Side-chain replacements in a minibinder against RecX

The target was the regulatory protein RecX from Dialister.

Target sequence: MAYYQNRTKKTERSCYEAALHLLKYRGQSEMEMRRKLKERNYGEKDIEDTLKKLMHYGYVDDESLAEDVFRSFRSRRCYGNNYILQKMKARGLPCPYRIPEEEERDNAFRVLAGRAKVMPSILKNYRKAAAFLLRRGFSSSVIHSALAEAGVEDEFPNW

Starting binder sequence: MSDTEEFFKTFKKKIKEEPDESAAKLVRVLERFEKEGKLNDDILSKILDKLDDFFGGYYSGLSGFSEEEIEELIEKIIKE

Predicted structure:
């Protein structure tokens, strides 16, 4: 009867084995690993001991993962720095990296052009185009530059 | 004309001019969603944003997806 608090987890898999299984699918931040092990009803001491081992052996390494995650976002060539920062923070990862402004501007122009292929009117509505780029994490200066380059005129006389 | 109407008009014209199996599958799935009342301008914008996130484009990365797999992806996006 004393073991009912553990009945929802796989009783033959240790906390460490579960963690290694999770790492098989993708790299995990310390925050993510802790959350997922807690969701699987492992005890706090087991989780802490597991995390210490994983970090000692380098299987969990937030600095290394952050670099890989940032490179992955950057390689997609369709995001602004603010989007990447937000996504990395949500994973509990530091983001000391930035896409250079010229590259961020090129990304903004590319995604706007892609949207215009199926919704040409976006190029005729500054607010709609700016909102679209803002949702993708582009800075205000980058948005202004990309819209100017695309010939999207600011038709709002109200300042 | 709504954004949804513009999208279907433009995309169908594009597919007619340059046939693409993945684009055709996407259009069929989205048309079913529209008929079922599951599609409006805001939902379409969300779908297009997420497809761009997945594939760097709206349909080029759907190569090899069945129509059912595309439907499941769209349902997941709508529920989000």
């Amino acid at each position: 009867m004393a073991y009912y608090q553990n009945r929802t987890k796989k009783t033959e898999r240790s906390c460490y084995e579960a963690a290694l299984h999770l790492l098989k699918y993708r790299g995990q931040s310390e925050m993510e690993m802790r959350r997922k092990l807690k969701e699987r009803n492992y005890g706090e001491k087991d989780i802490e001991d597991t995390l210490k081992k994983l970090m000692h052996y380098g299987y969990v390494d937030d600095e290394s993962l952050a670099e890989d995650v940032f490179r992955s976002f950057r390689s997609r060539r369709c995001y602004g720095n603010n989007y990447i920062l937000q996504k990395m923070k949500a994973r509990g990862l530091p983001c000391p990296y930035r896409i250079p402004e010229e590259e961020e501007r090129d990304n903004a122009f590319r995604v706007l052009a892609g949207r215009a292929k199926v919704m040409p009117s976006i190029l005729k509505n500054y607010r709609k185009a700016a909102a679209f780029l803002l949702r993708r994490g582009f800075s205000s200066s980058v948005i202004h530059s990309a819209l100017a380059e695309a010939g999207v005129e600011d038709e709002f006389p109200n300042w | 004309m709504s954004d949804t109407e513009e999208f279907f008009k433009t995309f169908k014209k594009k597919i007619k001019e340059e046939p693409d199996e993945s684009a055709a599958k996407l259009v069929r799935v989205l048309e079913r969603f529209e008929k079922e009342g599951k599609l409006n301008d805001d939902i379409l914008s969300k779908i297009l944003d997420k497809l761009d996130d997945f594939f760097g484009g709206y349909y080029s990365g759907l190569s090899g997806f069945s129509e059912e797999e595309i439907e499941e992806l769209i349902e997941k996006i709508i529920k989000e």

Every structure and binding outcome here was computed rather than measured.

1. Applying E6F to the starting binder, the first template, sent predicted binding sharply down. In helix 1, E6 had rested against the target's M119, P120 and S121 and hydrogen-bonded to both the backbone and side chain of S121. A phenylalanine ring cannot make those bonds, which probably contributed, although the candidate could not be placed on the target reliably. E6 stayed.

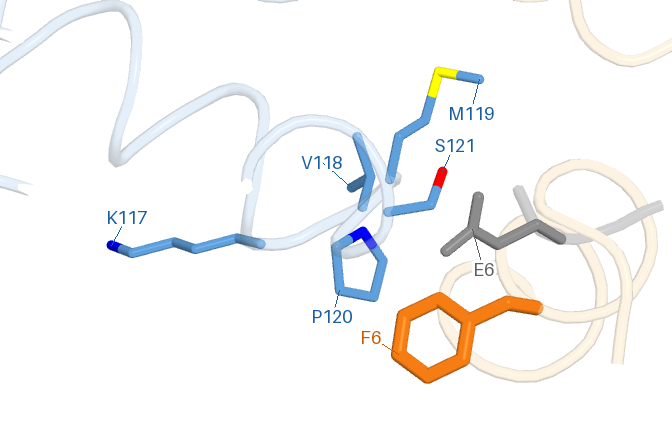
E6F near target residues K117 to S121, with the old side chain in gray, the new one in orange and the target's residues in blue. Each close-up shows one of several predicted models, with close polar atoms joined by dashes; the text goes by what most predictions agree on, which may be fewer bonds.

2. The replacement F11W, also in helix 1, came back with lower predicted affinity. F11 had sat against the target's V118. The larger indole may have been too bulky there, but the modelled complex was too uncertain to show it. The template was unchanged.

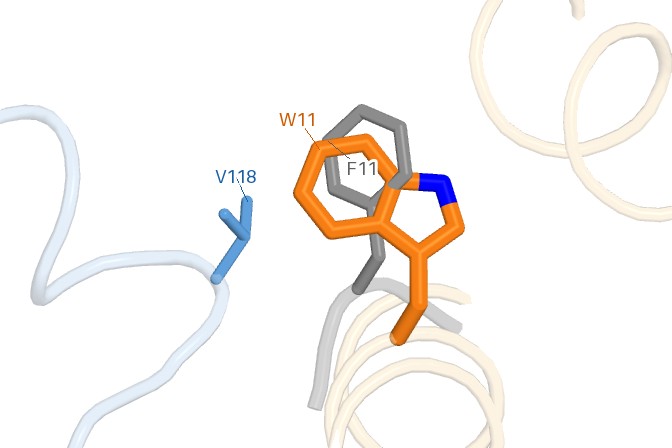
F11W beside the target's V118.

3. With F54I in helix 3, predicted affinity roughly matched the template's. F54 had hydrogen-bonded to the target's R76 through its backbone, whereas I54 only grazed that arginine. Neither the ring nor that bond seemed to contribute much, and the template kept F54.

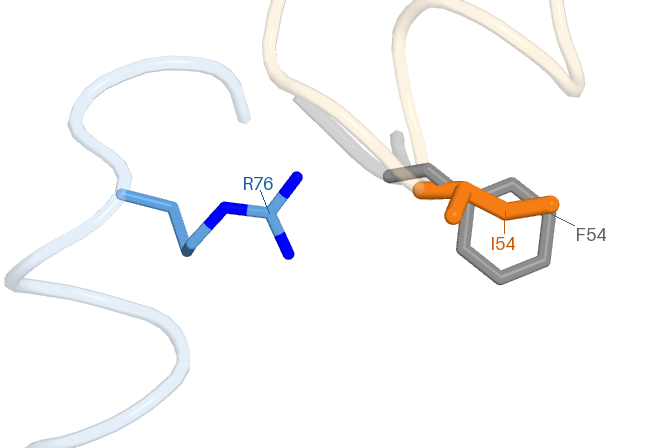
F54I with the target's R76.

4. When D52E was made in helix 3, predicted binding went up. D52 had leaned on the target's R136 and formed a salt bridge with it. E52 kept both contacts and added a salt bridge to the target's R115 and a backbone hydrogen bond to its R76. The binder's D49 also gained a bridge to R136. The extra methylene plausibly helped the carboxylate reach between the arginines, and this candidate became the template.

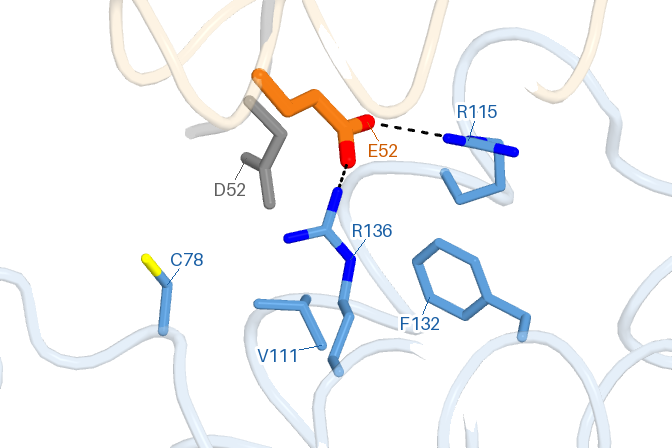
D52E among target residues C78, V111, R115, F132 and R136.

5. For S45E, earlier in helix 3, the prediction was a large gain in affinity. S45 had offered the target's R135 a hydrogen bond, while E45 lay against that arginine and made a salt bridge with it. A longer, negatively charged side chain likely suited this basic patch by supplying both charge pairing and contact surface. E45 joined E52 in the template.

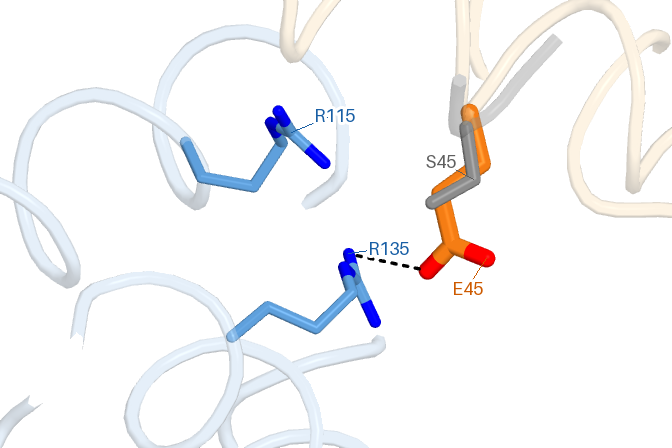
S45E near the target's R115 and R135.

6. The candidate carrying D3S and F11M, both in helix 1, was about level with the template in predicted affinity. S3 stayed against the target's M119 but traded the aspartate's salt bridge to K128 for a hydrogen bond, and M11 made only glancing contact with the target's V118. Elsewhere, a bridge to the target's R136 passed from the binder's D49 to its D53, and E45 no longer lay against the target's R135. The replacements could have been individually neutral or could have offset each other. Neither was kept.

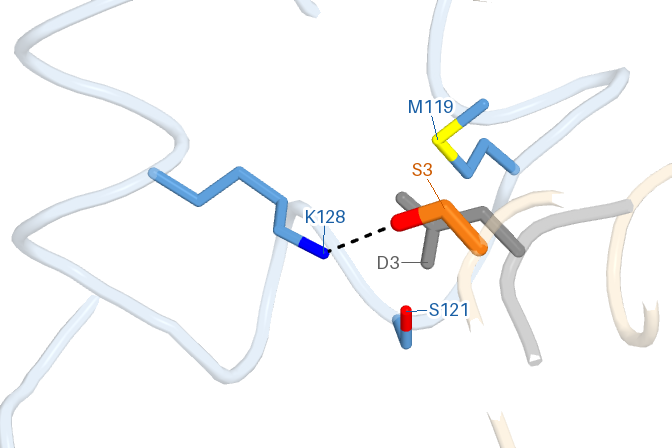
D3S with target residues M119, S121 and K128.

7. With E52L applied, predicted binding stayed essentially flat. Leucine gave up the glutamate's salt bridges to the target's R115 and R136, along with the backbone bond to R76, and settled against the target's F132 and R136. The binder's D53 meanwhile gained a bridge to R136 and a backbone hydrogen bond to the target's Y79. Hydrophobic contact and a neighboring acid apparently made up for the lost charge. The template retained E52.

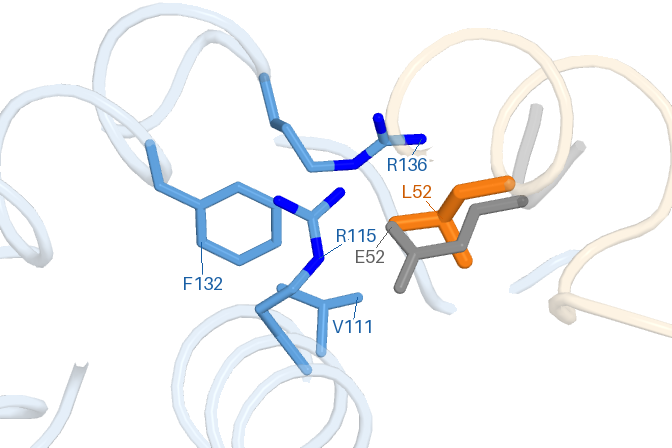
E52L among target residues V111, R115, F132 and R136.

8. The helix 3 pair L48V and F54V returned a much lower predicted affinity. Locally, little changed: V48 still met the target's R115, and V54 skimmed its R76 as F54 had in this template. Elsewhere, the binder's Y58 lost its hydrogen bond to R115, and D49 lost its bridge to the target's R136. Contact with the target's M119 shifted from the binder's D3 to its F7 and L44. Two short, beta-branched residues may have weakened the helix or altered its seating, but neither was tested alone. Both were dropped.

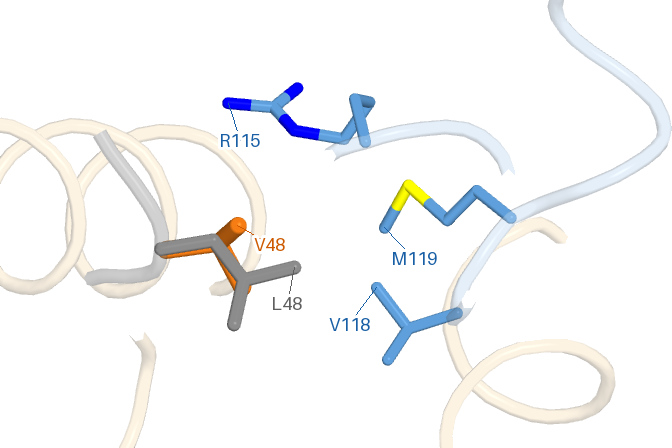
L48V near the target's R115, V118 and M119.

9. In the candidate with D3S and E36K, predicted affinity fell far below the template's. S3 again touched the target's M119 and made a hydrogen bond to K128 in place of a salt bridge. Position 36, in binder helix 2, had no lasting target contact with either side chain. The binder's L44 gained contact with M119, while E45 stopped lying against the target's R135. These small shifts did not explain so large a drop. Both replacements made the binder less negative, which may have been costly against a basic surface, and neither was retained.

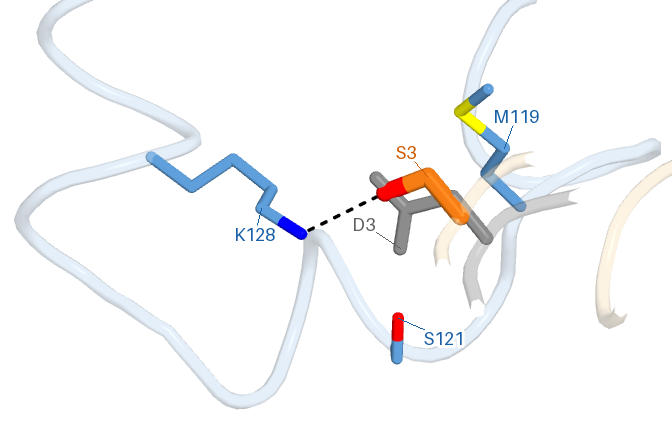
D3S beside the target's M119, S121 and K128.

10. When E45S and D49F were applied together, predicted binding dropped steeply. E45 had paired with the target's R135, and D49 with its R115, R135 and R136. No trustworthy arrangement emerged for the new complex. Undoing the favorable S45E replacement could have accounted for much of the loss, so the separate cost of F49 remained unknown. The template kept both acids.

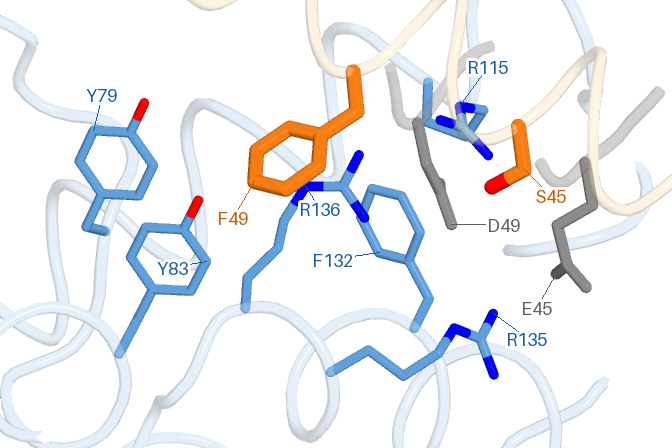
D49F and E45S with target residues Y79, Y83, R115, F132, R135 and R136.

11. T10Y with E45W came out lower in predicted affinity. In helix 1, Y10 kept the threonine's contact with the target's V118 and also reached P120. W45 spread across the target's R115, M119, K128, F132 and R135, but could not form the glutamate's salt bridge. Touching more of the target was not enough, perhaps because the charge at position 45 mattered more, although Y10 could have shared the blame. The template stood.

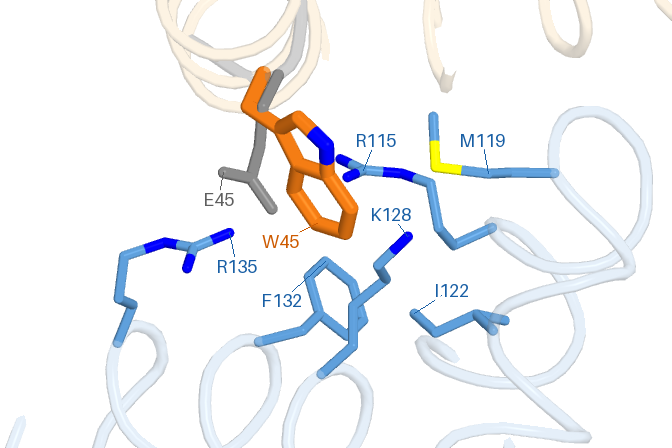
E45W among target residues R115, M119, I122, K128, F132 and R135.

12. For the candidate combining F11M and E52L, predicted affinity rose above the template's. M11 rested on the target's V118, as F11 had. L52 exchanged the glutamate's salt bridges for nonpolar contact with the target's F132 and R136, this time preserving the backbone bond to R76. The binder's D53 took over a bridge to R136 from D49. Since E52L alone had been neutral on the same template, methionine appeared to tip the balance in this setting, possibly because its flexibility let both helices settle. This candidate became the template.

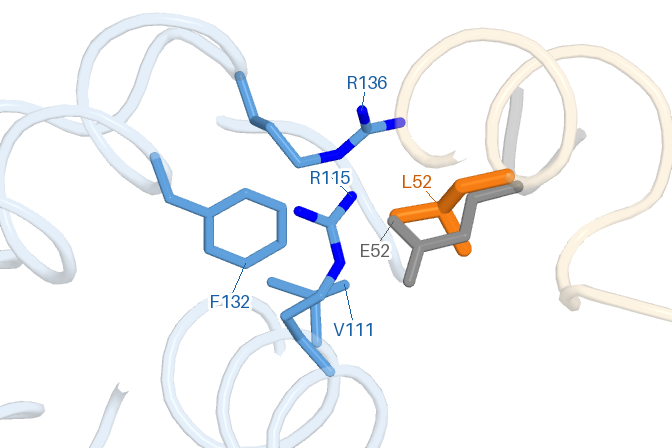
E52L with the target's V111, R115, F132 and R136.

13. Once D49G was introduced, predicted binding went down. D49 had bridged to the target's R115 and R135, whereas glycine merely brushed R136. The binder's L48 and Y58 lost their respective packing and hydrogen bond with R115, L52 left the target's F132, and the binder's K50 came near the like-charged target residue K87. A new bridge from E45 to R115 and a hydrogen bond from D53 to the target's Y83 did not compensate. Lost charge and glycine's weak helix preference were both plausible causes, and D49 stayed.

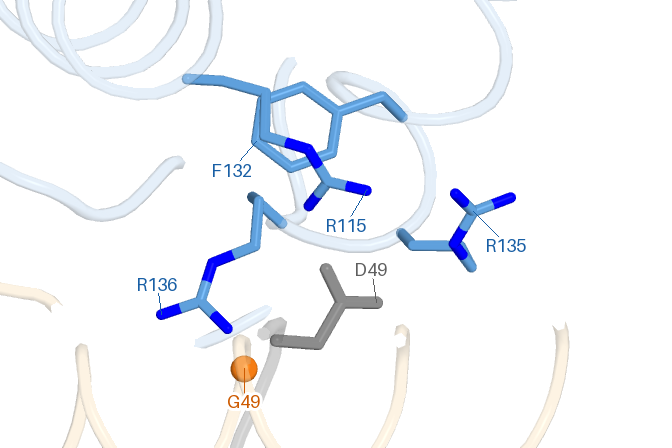
D49G near target residues R115, F132, R135 and R136.

14. L52I registered about the same predicted affinity as the template. Isoleucine kept the leucine's contacts with the target's F132 and R136 and added C78, while the backbone bond to R76 disappeared. The site seemed to accept either aliphatic shape. The template kept L52.

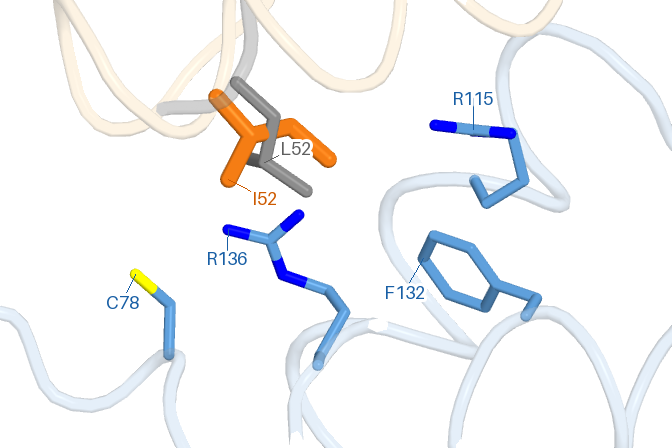
L52I among target residues C78, R115, F132 and R136.

15. With F55W and Y58Q, predicted affinity decreased greatly relative to the template. In helix 3, F55 had only skimmed the target's R76, and W55 found no stable partner. In the following loop, Y58 had hydrogen-bonded to the target's R115 and lain against R115 and V118, none of which Q58 maintained. The contacts pointed toward the lost tyrosine, but harm from the bulky tryptophan could not be excluded. Neither replacement was carried forward.

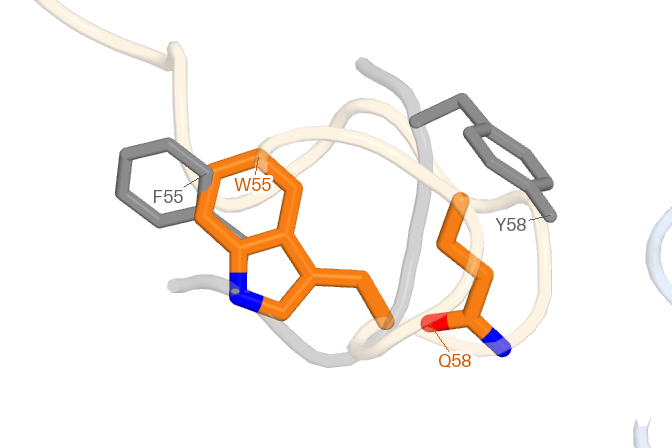
Y58Q and F55W, with the old binder laid onto the new pose and no target residue close enough to be drawn.

16. When Y58M was applied alone, predicted binding declined. Methionine kept only a faint contact with the target's V118 and lost both the hydrogen bond and the packing with R115. This suggested that hydrophobicity was insufficient here, since tyrosine offered both a flat ring to lie against the arginine and a polar group for hydrogen bonding. Y58 stayed.

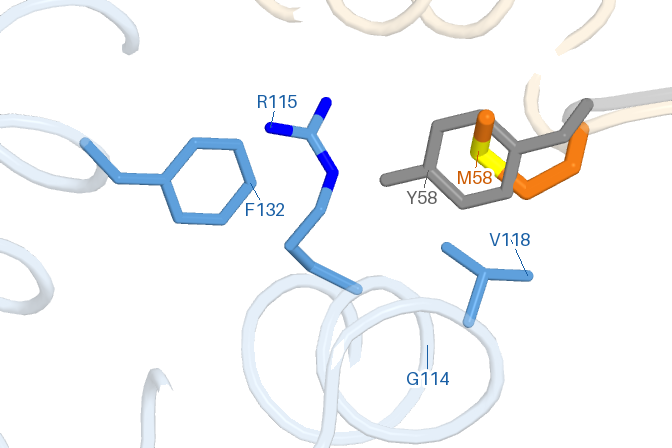
Y58M near target residues G114, R115, V118 and F132.

The best design of the series was candidate 12, which differed from the start by F11M, S45E and D52L. Its predicted binding was far better than the starting binder's, and its interface was modelled with confidence.

Final binder sequence: MSDTEEFFKTMKKKIKEEPDESAAKLVRVLERFEKEGKLNDDILEKILDKLLDFFGGYYSGLSGFSEEEIEELIEKIIKE

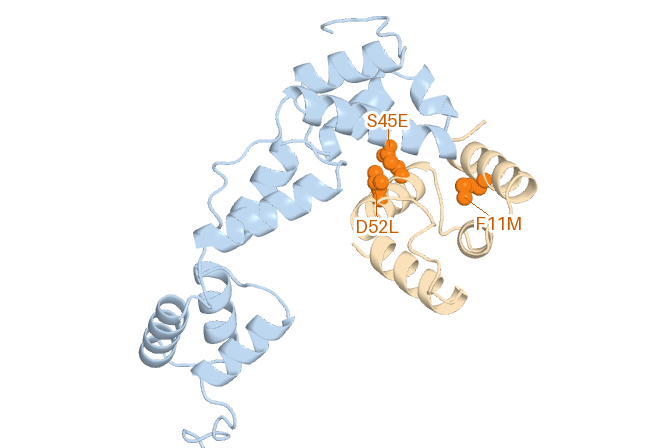
The whole final complex, with the target in pale blue, the binder in pale orange and the side chains that differ from the start as orange spheres.

Overall, the predictions favored an acidic helix 3 facing the target's arginines. Binder position 45 did best with glutamate, which paired with R135, while D49 bridged to R115 and R135, and D53 engaged R136, R76 and Y79. Position 52 did better with glutamate than aspartate, but did not need a charge: leucine against the target's F132 and R136 served about as well, and isoleucine matched leucine. The binder's L48 and Y58 completed the contacts around R115, with tyrosine preferred over methionine at 58.

On helix 1, the favored arrangement had E6 hydrogen-bonding to the target's S121, D3 pairing with its K128, and F7, T10 and M11 covering its V118. The benefit of M11 appeared only alongside L52. The predictions argued against phenylalanine at binder position 6, tryptophan at 11 and glycine at 49. Less directly, the paired replacements warned against valines at both 48 and 54, against trading the acid at 45 for bulk, and against making the binder markedly less negative.